The target is a response regulator transcription factor, or possibly one domain of it, from an unclassified Sphingomonas: MAEFPERTVILIVEDEPFIRMAAVDLLAAEGRVILEAGNAEEALEVIAAEERIDLLFTDINMPGELDGLDLAGIAYRQQPDVKLIVTSGANKLADDEVPDHGLFISKPYSPHELTTLVAAKLGAPS

The starting design is a minibinder of 75 residues: SEAERRLLERLLPAFRVVFKEFAARGDAVNMPMLPNARIRVFAANGNTEVVDVSGMSDEELKRGIREAFQRILSR

In silico complex, binder last:
């Protein structure tokens, strides 16, 4: 049975452990379940195992065959209600490179930028 | 490698302590690890610095990370 209140499930995908740890610490909040993956393959296993992912927060540039934009596309096709945020430190993305339902944020992001963007995507400011 | 894993295990707790200090102030910083016992500290102002952490004690790791963030934020 669902725990009460209904929990928000966030999957953070980042291969760099310090960057991943920072994102987890910034997004940790009451009512949230934070899941982690170090690459797209691990992330897909998590997505397959979870009934619902509310937000996918993924780095673009990751080692392996799939990058973060590939992952975002697959996640959206598997769970069309998922919200998407894509992040990168190496490049500034043009708007047309962000998945249809996703937003882009450059690294490093401030706590305010990240928490504000996440709240906006989840639609639950207070 | 085993040496990189051991260094990572020491760096992560040091980073977490320092990161929470800077995040509480609203600063946008981070520090990915580089090969050869180095870290790259970043700030949203676009400044960056590479720090060699080889041979540092746990206390020196925290101080080194903190001072590096302070330097790049003050520039």
């Amino acid at each position: 049975m669902a725990e009460f209140p209904e929990r928000t499930v966030i999957l953070i995908v980042e291969d760099e452990p310090f960057i991943r740890m920072a994102a987890v610490d910034l997004l940790a909040a009451e009512g949230r379940v934070i899941l982690e993956a170090g690459n797209a393959e691990e992330a897909l296993e998590v997505i397959a195992a979870e009934e619902r992912i509310d937000l996918l927060f993924t780095d673009i540039n990751m080692p392996g065959e799939l990058d973060g934009l590939d992952l975002a596309g697959i996640a959206y096709r598997q769970q069309p209600d998922v919200k998407l945020i894509v992040t990168s430190g190496a490049n500034k993305l043009a708007d047309d490179e962000v998945p249809d339902h996703g937003l882009f944020i450059s690294k490093p992001y401030s706590p305010h930028e990240l928490t504000t963007l996440v709240a906006a995507k989840l639609g639950a400011p207070s | 490698s085993e040496a990189e894993r051991r260094l990572l295990e020491r760096l992560l707790p040091a980073f977490r302590v320092v990161f929470k200090e800077f995040a509480a102030r609203g600063d946008a910083v981070n520090m990915p690890m580089l090969p050869n016992a180095r870290i790259r500290v970043f700030a949203a102002n676009g400044n960056t610095e590479v720090v060699d952490v080889s041979g540092m004690s746990d206390e020196e790791l925290k101080r080194g990370i903190r001072e590096a963030f302070q330097r790049i934020l003050s520039r």

The site centres on a target helix that presents Pro17, Phe18, Ile19, Met21, Ala22, Asp25 and Leu26, a mostly nonpolar surface with one acidic side chain. Glu16 sits in the loop just before it. Nearby, the loop of Pro108, Tyr109 and Ser110 leads into another helix at Pro111 and His112.

The binder lays its first helix along this surface, using Leu8, Leu11, Leu12, Phe15, Arg16 and Phe19. Its Ala28 meets the neighbouring target loop, and its first strand, from Asn30 to Met33, runs past the target's Glu16, Phe18 and Ile19.

All structures here, and all verdicts on whether binding rises, falls or holds, come from computation rather than measurement. Each candidate is made from the baseline, the best design up to that point, and compared with it.

## Candidate 1: Met31Leu

Due to Met31Leu, the predicted interaction is severely undermined. In the baseline, this strand methionine rests against the target's Phe18; with leucine, no reliable binding arrangement emerges. Both side chains are hydrophobic, so the position may depend on methionine's longer, unbranched shape. Met31 stays.

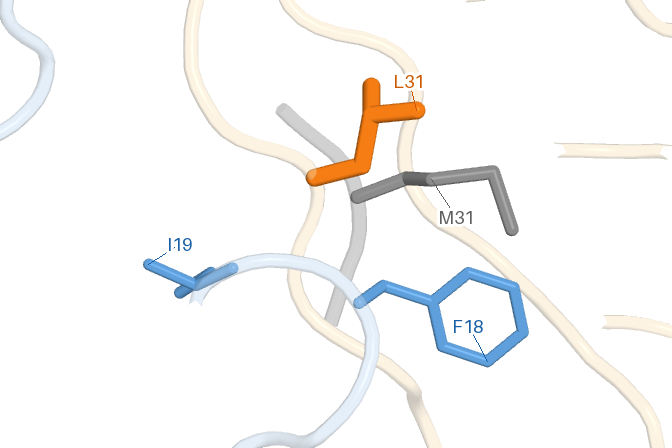
Met31Leu near the target's Phe18 and Ile19, with the old side chain gray, the new one orange and target residues blue. Throughout, dashed lines are the polar contacts of just the one model drawn; the text counts only contacts that most of the models share.

## Candidate 2: Leu12Ile and Phe15Tyr

Here's my read on Leu12Ile with Phe15Tyr: probably a loss in affinity. Both lie in the binder's first helix. Ile12 keeps the target's Phe18 and Met21 but loses Pro17, while Tyr15 keeps Phe18 but loses Ala22. Elsewhere, binder Leu8 also leaves Pro17, and binder Asn30 reaches Pro108.

Shifting a branch point and adding a hydroxyl may loosen the fit between the helices, though the two effects cannot be separated. Neither mutation is kept.

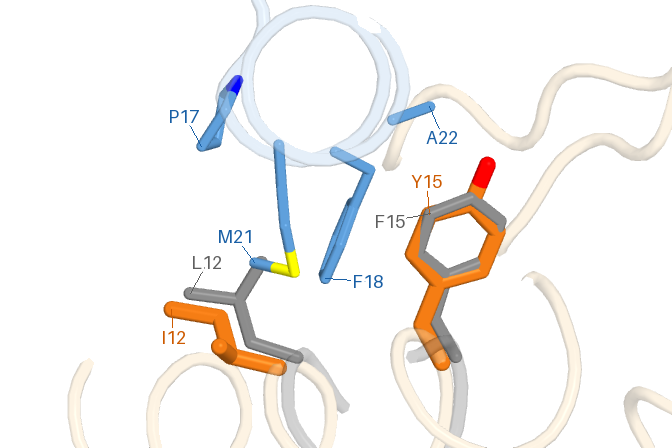
Leu12Ile and Phe15Tyr with the target's Pro17, Phe18, Met21 and Ala22.

## Candidate 3: Leu12Phe

The predicted outcome of Leu12Phe is a loss of binding to the target. Phenylalanine touches the target's Pro17, Phe18 and Met21, just as leucine does, so the contacts do not explain the drop. Perhaps a rigid ring sits less comfortably among them. The baseline keeps Leu12.

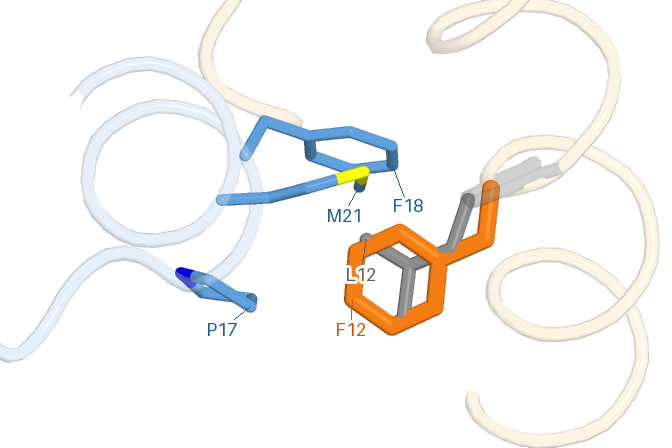
Leu12Phe beside the target's Pro17, Phe18 and Met21.

## Candidate 4: Phe15His

Per the model, Phe15His probably lowers affinity sharply. Binder Phe15 covers the target's Phe18 and Ala22, and the histidine version cannot be placed on the target with confidence. Histidine is aromatic but smaller and more polar. Taken with the earlier tyrosine, this suggests that the spot prefers a wholly nonpolar ring, and Phe15 remains.

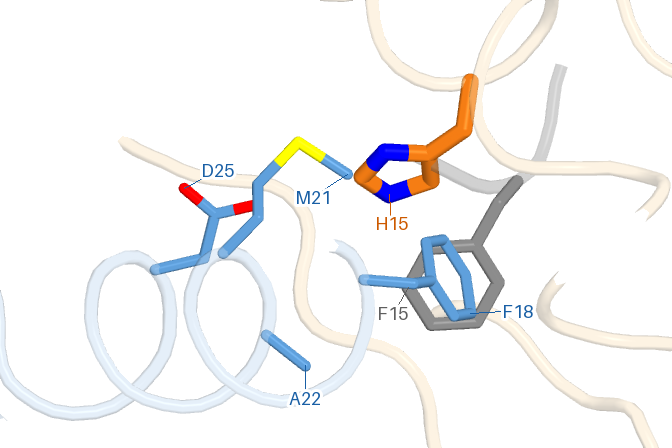
Phe15His with the target's Phe18, Met21, Ala22 and Asp25.

## Candidate 5: Ala23Met

When Ala23Met is applied, binding is expected to weaken greatly. The alanine, in the binder's first helix, only grazes the target's Leu26 and Pro111, whereas methionine presses against both. Added hydrophobic contact would normally look helpful, so the contacts leave this result unexplained. Crowding is one possibility. The mutation is dropped.

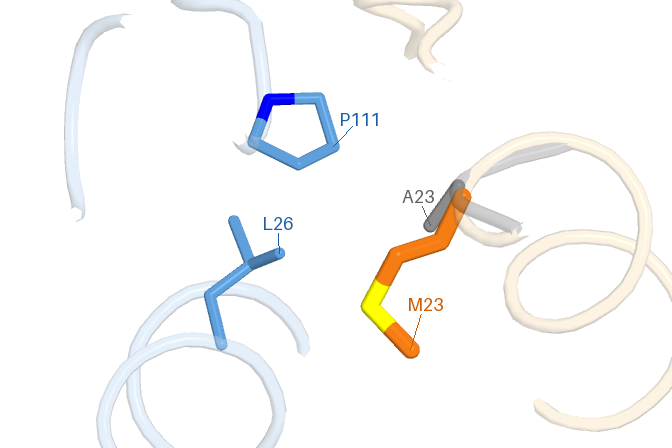
Ala23Met next to the target's Leu26 and Pro111.

## Candidate 6: Lys20Asp and Asn30Lys

Due to Lys20Asp and Asn30Lys, the modelled interaction is badly undermined. In the baseline, helix residue Lys20 brushes the target's Asp25, and strand residue Asn30 lies against its Ile19. The candidate finds no dependable position on the target.

Asp20 could repel Asp25, and Lys30 could bring an awkward charge to a hydrophobic side chain. Either or both may be responsible, and neither is carried forward.

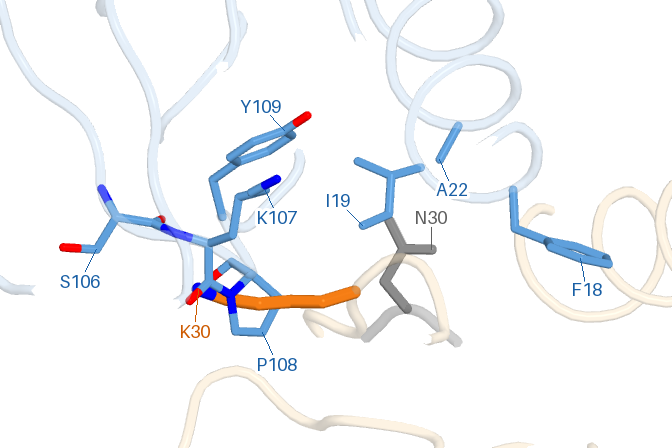
Asn30Lys, laid onto the baseline's pose, near target residues including Phe18, Ile19, Pro108 and Tyr109.

## Candidate 7: Arg16Lys

Here's my read on Arg16Lys: probably a large loss in affinity. Binder Arg16 lies along the target's Met21 and forms a salt bridge with its Asp25. With lysine, the predicted complex becomes uncertain. The positive charge is preserved, so the likely difference is arginine's reach and its flat guanidinium group, which pairs well with a carboxylate. Arg16 stays.

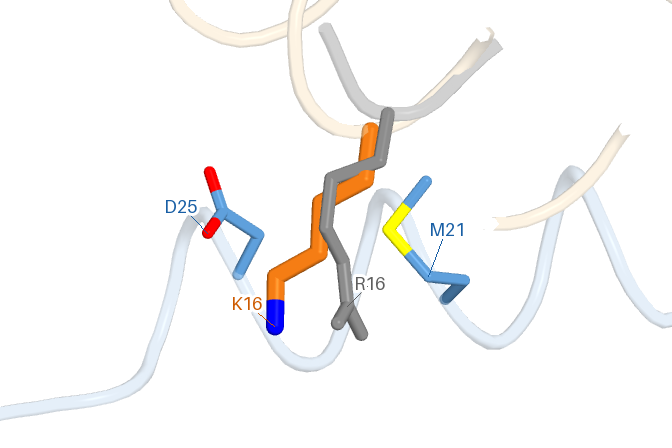
Arg16Lys with the target's Met21 and Asp25.

## Candidate 8: Gly26Asp

The predicted outcome of Gly26Asp is a gain in binding to the target. The glycine, in the loop after the binder's first helix, makes only glancing contact with the target's Ser110 and Pro111. Aspartate hydrogen-bonds to Ser110 and to the backbone of His112, and also nestles against that histidine. Binder Asn30 gains Pro108, while binder Met33 loses Phe18.

The first turn of a helix exposes backbone NH groups and carries a partial positive charge, which plausibly makes it a good home for a carboxylate. This candidate becomes the baseline.

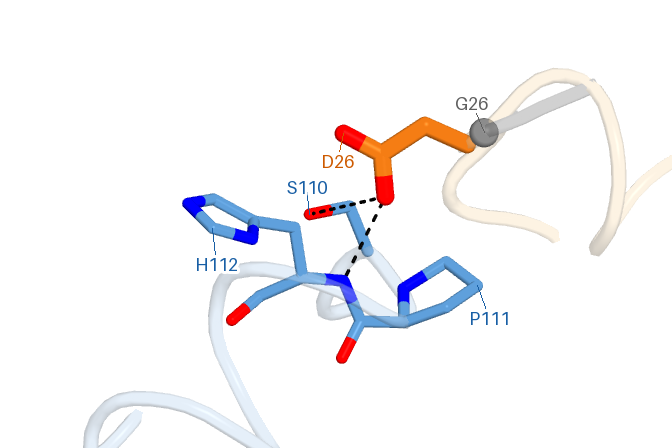
Gly26Asp beside the target's Ser110, Pro111 and His112.

## Candidate 9: Met31Gln and Lys62Glu

Per the model, Met31Gln with Lys62Glu probably lowers affinity a great deal. Binder Met31 touches the target's Phe18, while Lys62, in the binder's second helix, has no lasting contact with the target. Together the mutations leave no trustworthy binding arrangement. The interface position is the likelier cause, but this pair alone cannot settle that. Both are discarded.

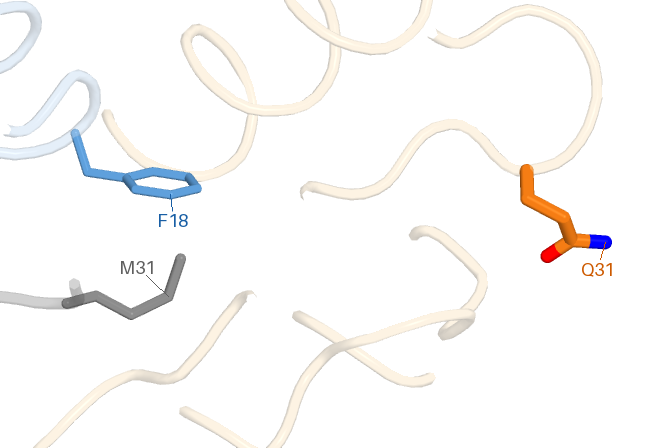
Met31Gln, laid onto the baseline's pose, with the target's Phe18.

## Candidate 10: Met31Gln

When Met31Gln is applied alone, binding is expected to weaken drastically. Again the model cannot place the binder reliably, so this mutation is sufficient for a large predicted loss. Glutamine is unbranched but polar, and leucine is nonpolar but branched. Methionine may suit the target's Phe18 because it is both slender and hydrophobic, and it is retained.

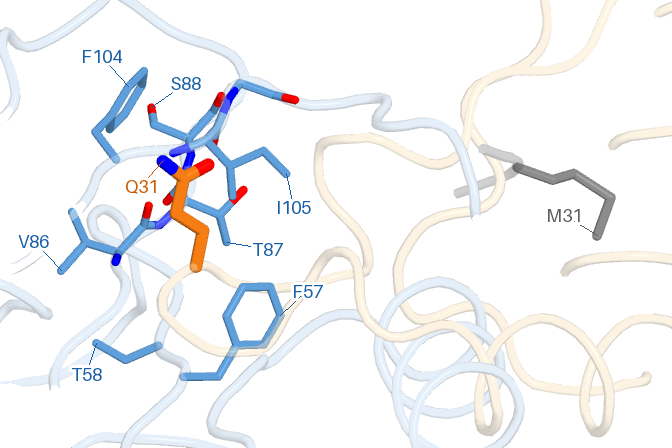
Met31Gln, laid onto the baseline's pose, with target residues including Phe57, Val86, Phe104 and Ile105.

## Candidate 11: Arg5Glu and Met31Gln

Due to Arg5Glu and Met31Gln, the predicted interaction is heavily undermined. Arg5, early in the binder's first helix, has no persistent target partner. Reversing its charge does not restore a convincing complex once Met31 is gone from beside the target's Phe18. Its own effect remains unknown, and the baseline stands.

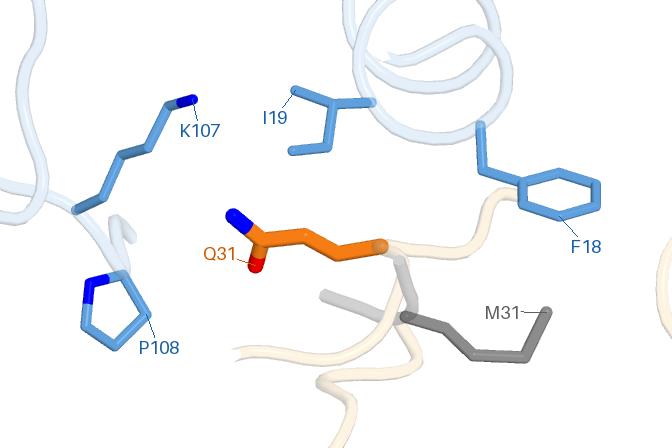
Met31Gln with the target's Phe18, Ile19, Lys107 and Pro108.

## Candidate 12: Leu12Tyr

Here's my read on Leu12Tyr: probably a steep loss in affinity. Tyrosine retains leucine's contacts with the target's Pro17, Phe18 and Met21. Binder Leu8 loses Pro17, and binder Met33 regains Phe18, small shifts that hardly account for such a drop. Every candidate replacing Leu12 has fared worse, which suggests that leucine's particular shape matters here. It stays.

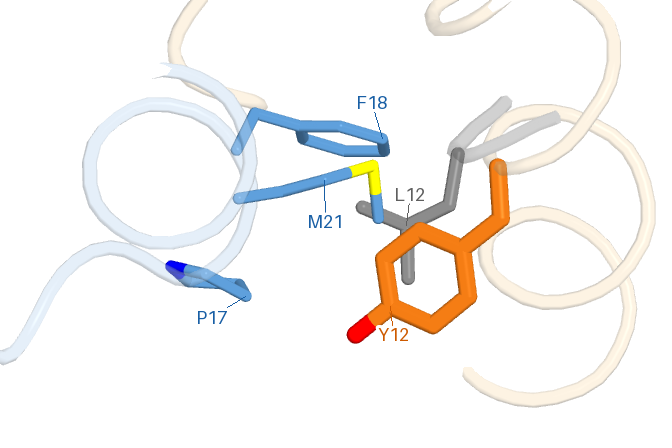
Leu12Tyr beside the target's Pro17, Phe18 and Met21.

## Candidate 13: Pro13Ala and Met31Gln

The predicted outcome of Pro13Ala with Met31Gln is a major loss of binding. Pro13 sits in the binder's first helix without holding the target, and Met31 meets the target's Phe18. Alanine usually suits a helix better than proline, yet no credible complex forms in the model. Met31Gln alone does the same, so little can be learned about Pro13Ala. Neither is adopted.

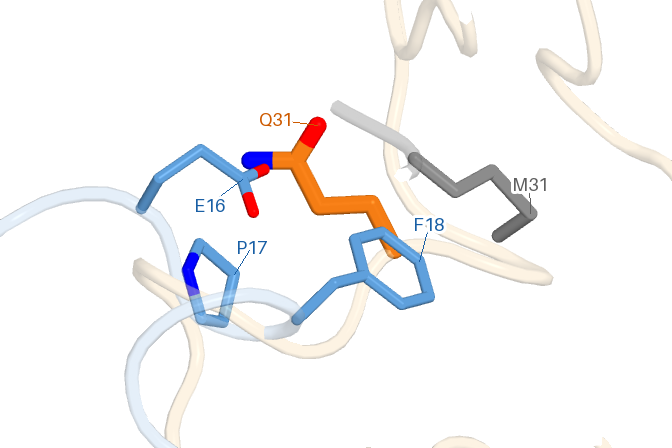
Met31Gln, laid onto the baseline's pose, near the target's Glu16, Pro17 and Phe18.

## Candidate 14: Leu11Glu

Per the model, Leu11Glu probably lowers affinity severely. Leu11 is one of the binder's helix residues surrounding the target's Phe18, and with glutamate the binder's placement becomes unreliable. Burying a carboxylate against a nonpolar ring costs hydration without offering a compensating bond, a likely source of trouble. Leu11 is kept.

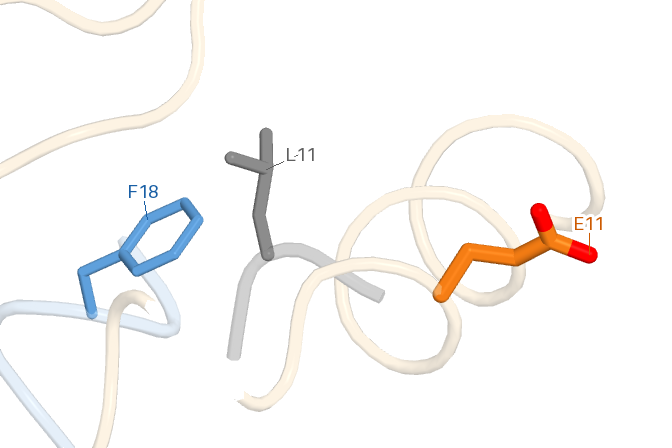
Leu11Glu, laid onto the baseline's pose, with the target's Phe18.

## Candidate 15: Leu11Asn

When Leu11Asn is applied, binding is expected to weaken sharply. Asparagine is neutral and close to leucine in size, yet it too yields no dependable complex. Charge therefore cannot be the whole story at this position. Both replacements remove a hydrophobic partner from the target's Phe18, which is the simpler explanation. The baseline is unchanged.

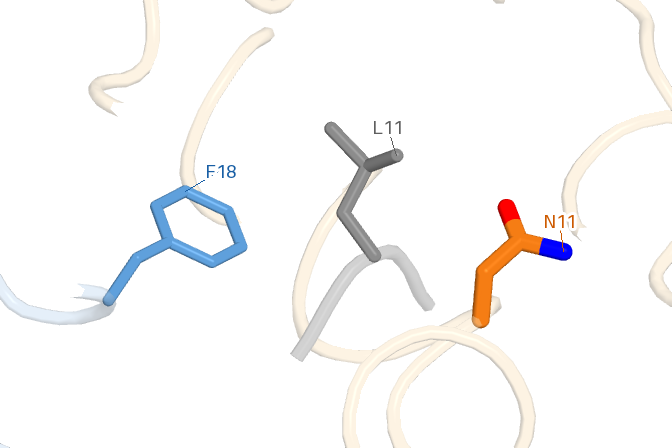
Leu11Asn, laid onto the baseline's pose, with the target's Phe18.

## Candidate 16: Ala28Val and Ala44Leu

Due to Ala28Val and Ala44Leu, the modelled interaction is greatly undermined. Both enlarge loop residues of the binder. Ala28 fits against the target's Pro108, Tyr109 and Ser110, but valine only skims Pro111. Leu44 settles against Pro108 and Ser110, where alanine had just grazed Pro108.

The changes spread: binder Val29 gains Pro108 and binder Arg16 lies closer against Asp25, while Asn30 loses Pro108 and Pro32 loses the target's Glu16. The extra bulk may displace the binder, though neither mutation can be singled out. Both alanines stay.

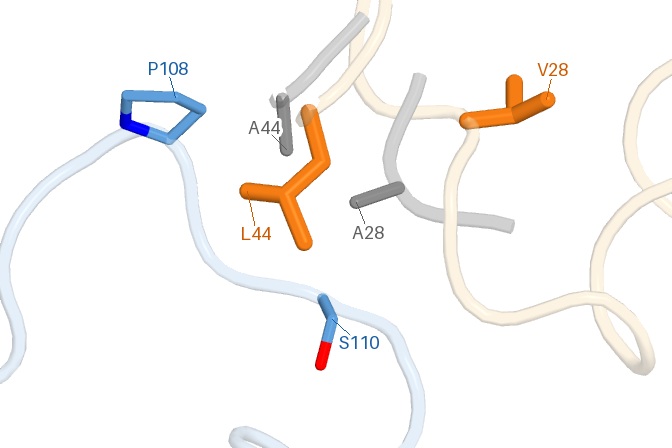
Ala28Val and Ala44Leu near the target's Pro108 and Ser110, with the old binder laid onto the new pose.

## Candidate 17: Asp27His and Pro32Ser

Here's my read on Asp27His with Pro32Ser: probably a gain in affinity. In the binder's loop, His27 only brushes the target's Ser110 and Pro111, as aspartate did. In the strand, Ser32 meets the target's Glu16, as proline did. Elsewhere, binder Phe42 gains Ile19, while Ala28 and Asn30 lose Pro108.

The mutated residues' own contacts do not explain the gain. Removing a negative charge beside binder Asp26, or freeing the strand from proline's constraint, might help, but neither is tested alone. Both mutations enter the baseline.

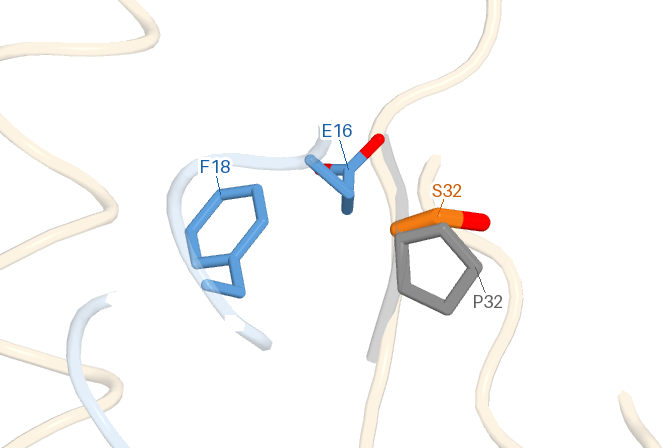
Pro32Ser with the target's Glu16 and Phe18.

## What this target wants

The best design is candidate 17, which carries Gly26Asp, Asp27His and Pro32Ser: SEAERRLLERLLPAFRVVFKEFAARDHAVNMSMLPNARIRVFAANGNTEVVDVSGMSDEELKRGIREAFQRILSR

Its modelled interface is confident, and it is predicted to bind far better than the starting design.

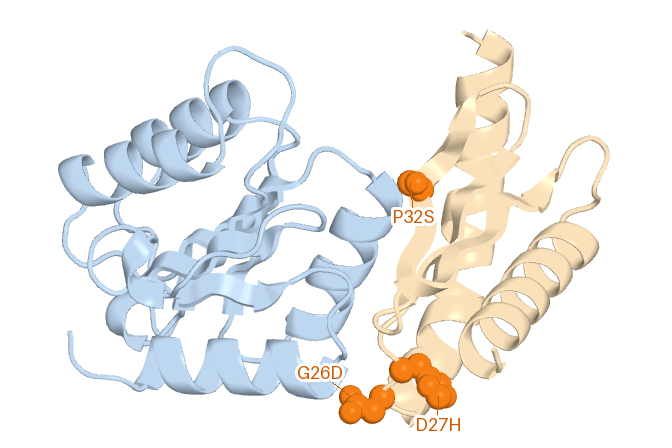
The whole final complex, with the target pale blue, the binder pale orange and side chains that differ from the start as orange spheres.

The predictions favor a close hydrophobic fit around the target's Phe18, supplied by binder Leu8, Leu11, Leu12, Phe15 and Met31. They prefer leucine at 11 and 12, phenylalanine at 15 and methionine at 31. Binder Phe19 extends this surface to the target's Ala22 and Leu26, and Phe42 in the second strand covers Ile19 and Pro108, although neither is varied here.

At the edges, the predictions favor arginine at binder position 16 to pair with the target's Asp25, and aspartate at 26 to accept a hydrogen bond from the backbone of its His112. That bond persists in the final model, while the one to Ser110 is no longer seen. His27 and Ser32 are supported only as a pair.

The changes to avoid, on these predictions, are polar side chains around the target's Phe18, aromatic rings at binder position 12, added bulk at 23 or at 28 and 44 together, and Lys20Asp combined with Asn30Lys. Even swaps that look conservative, such as Met31Leu and Arg16Lys, carry a large predicted cost.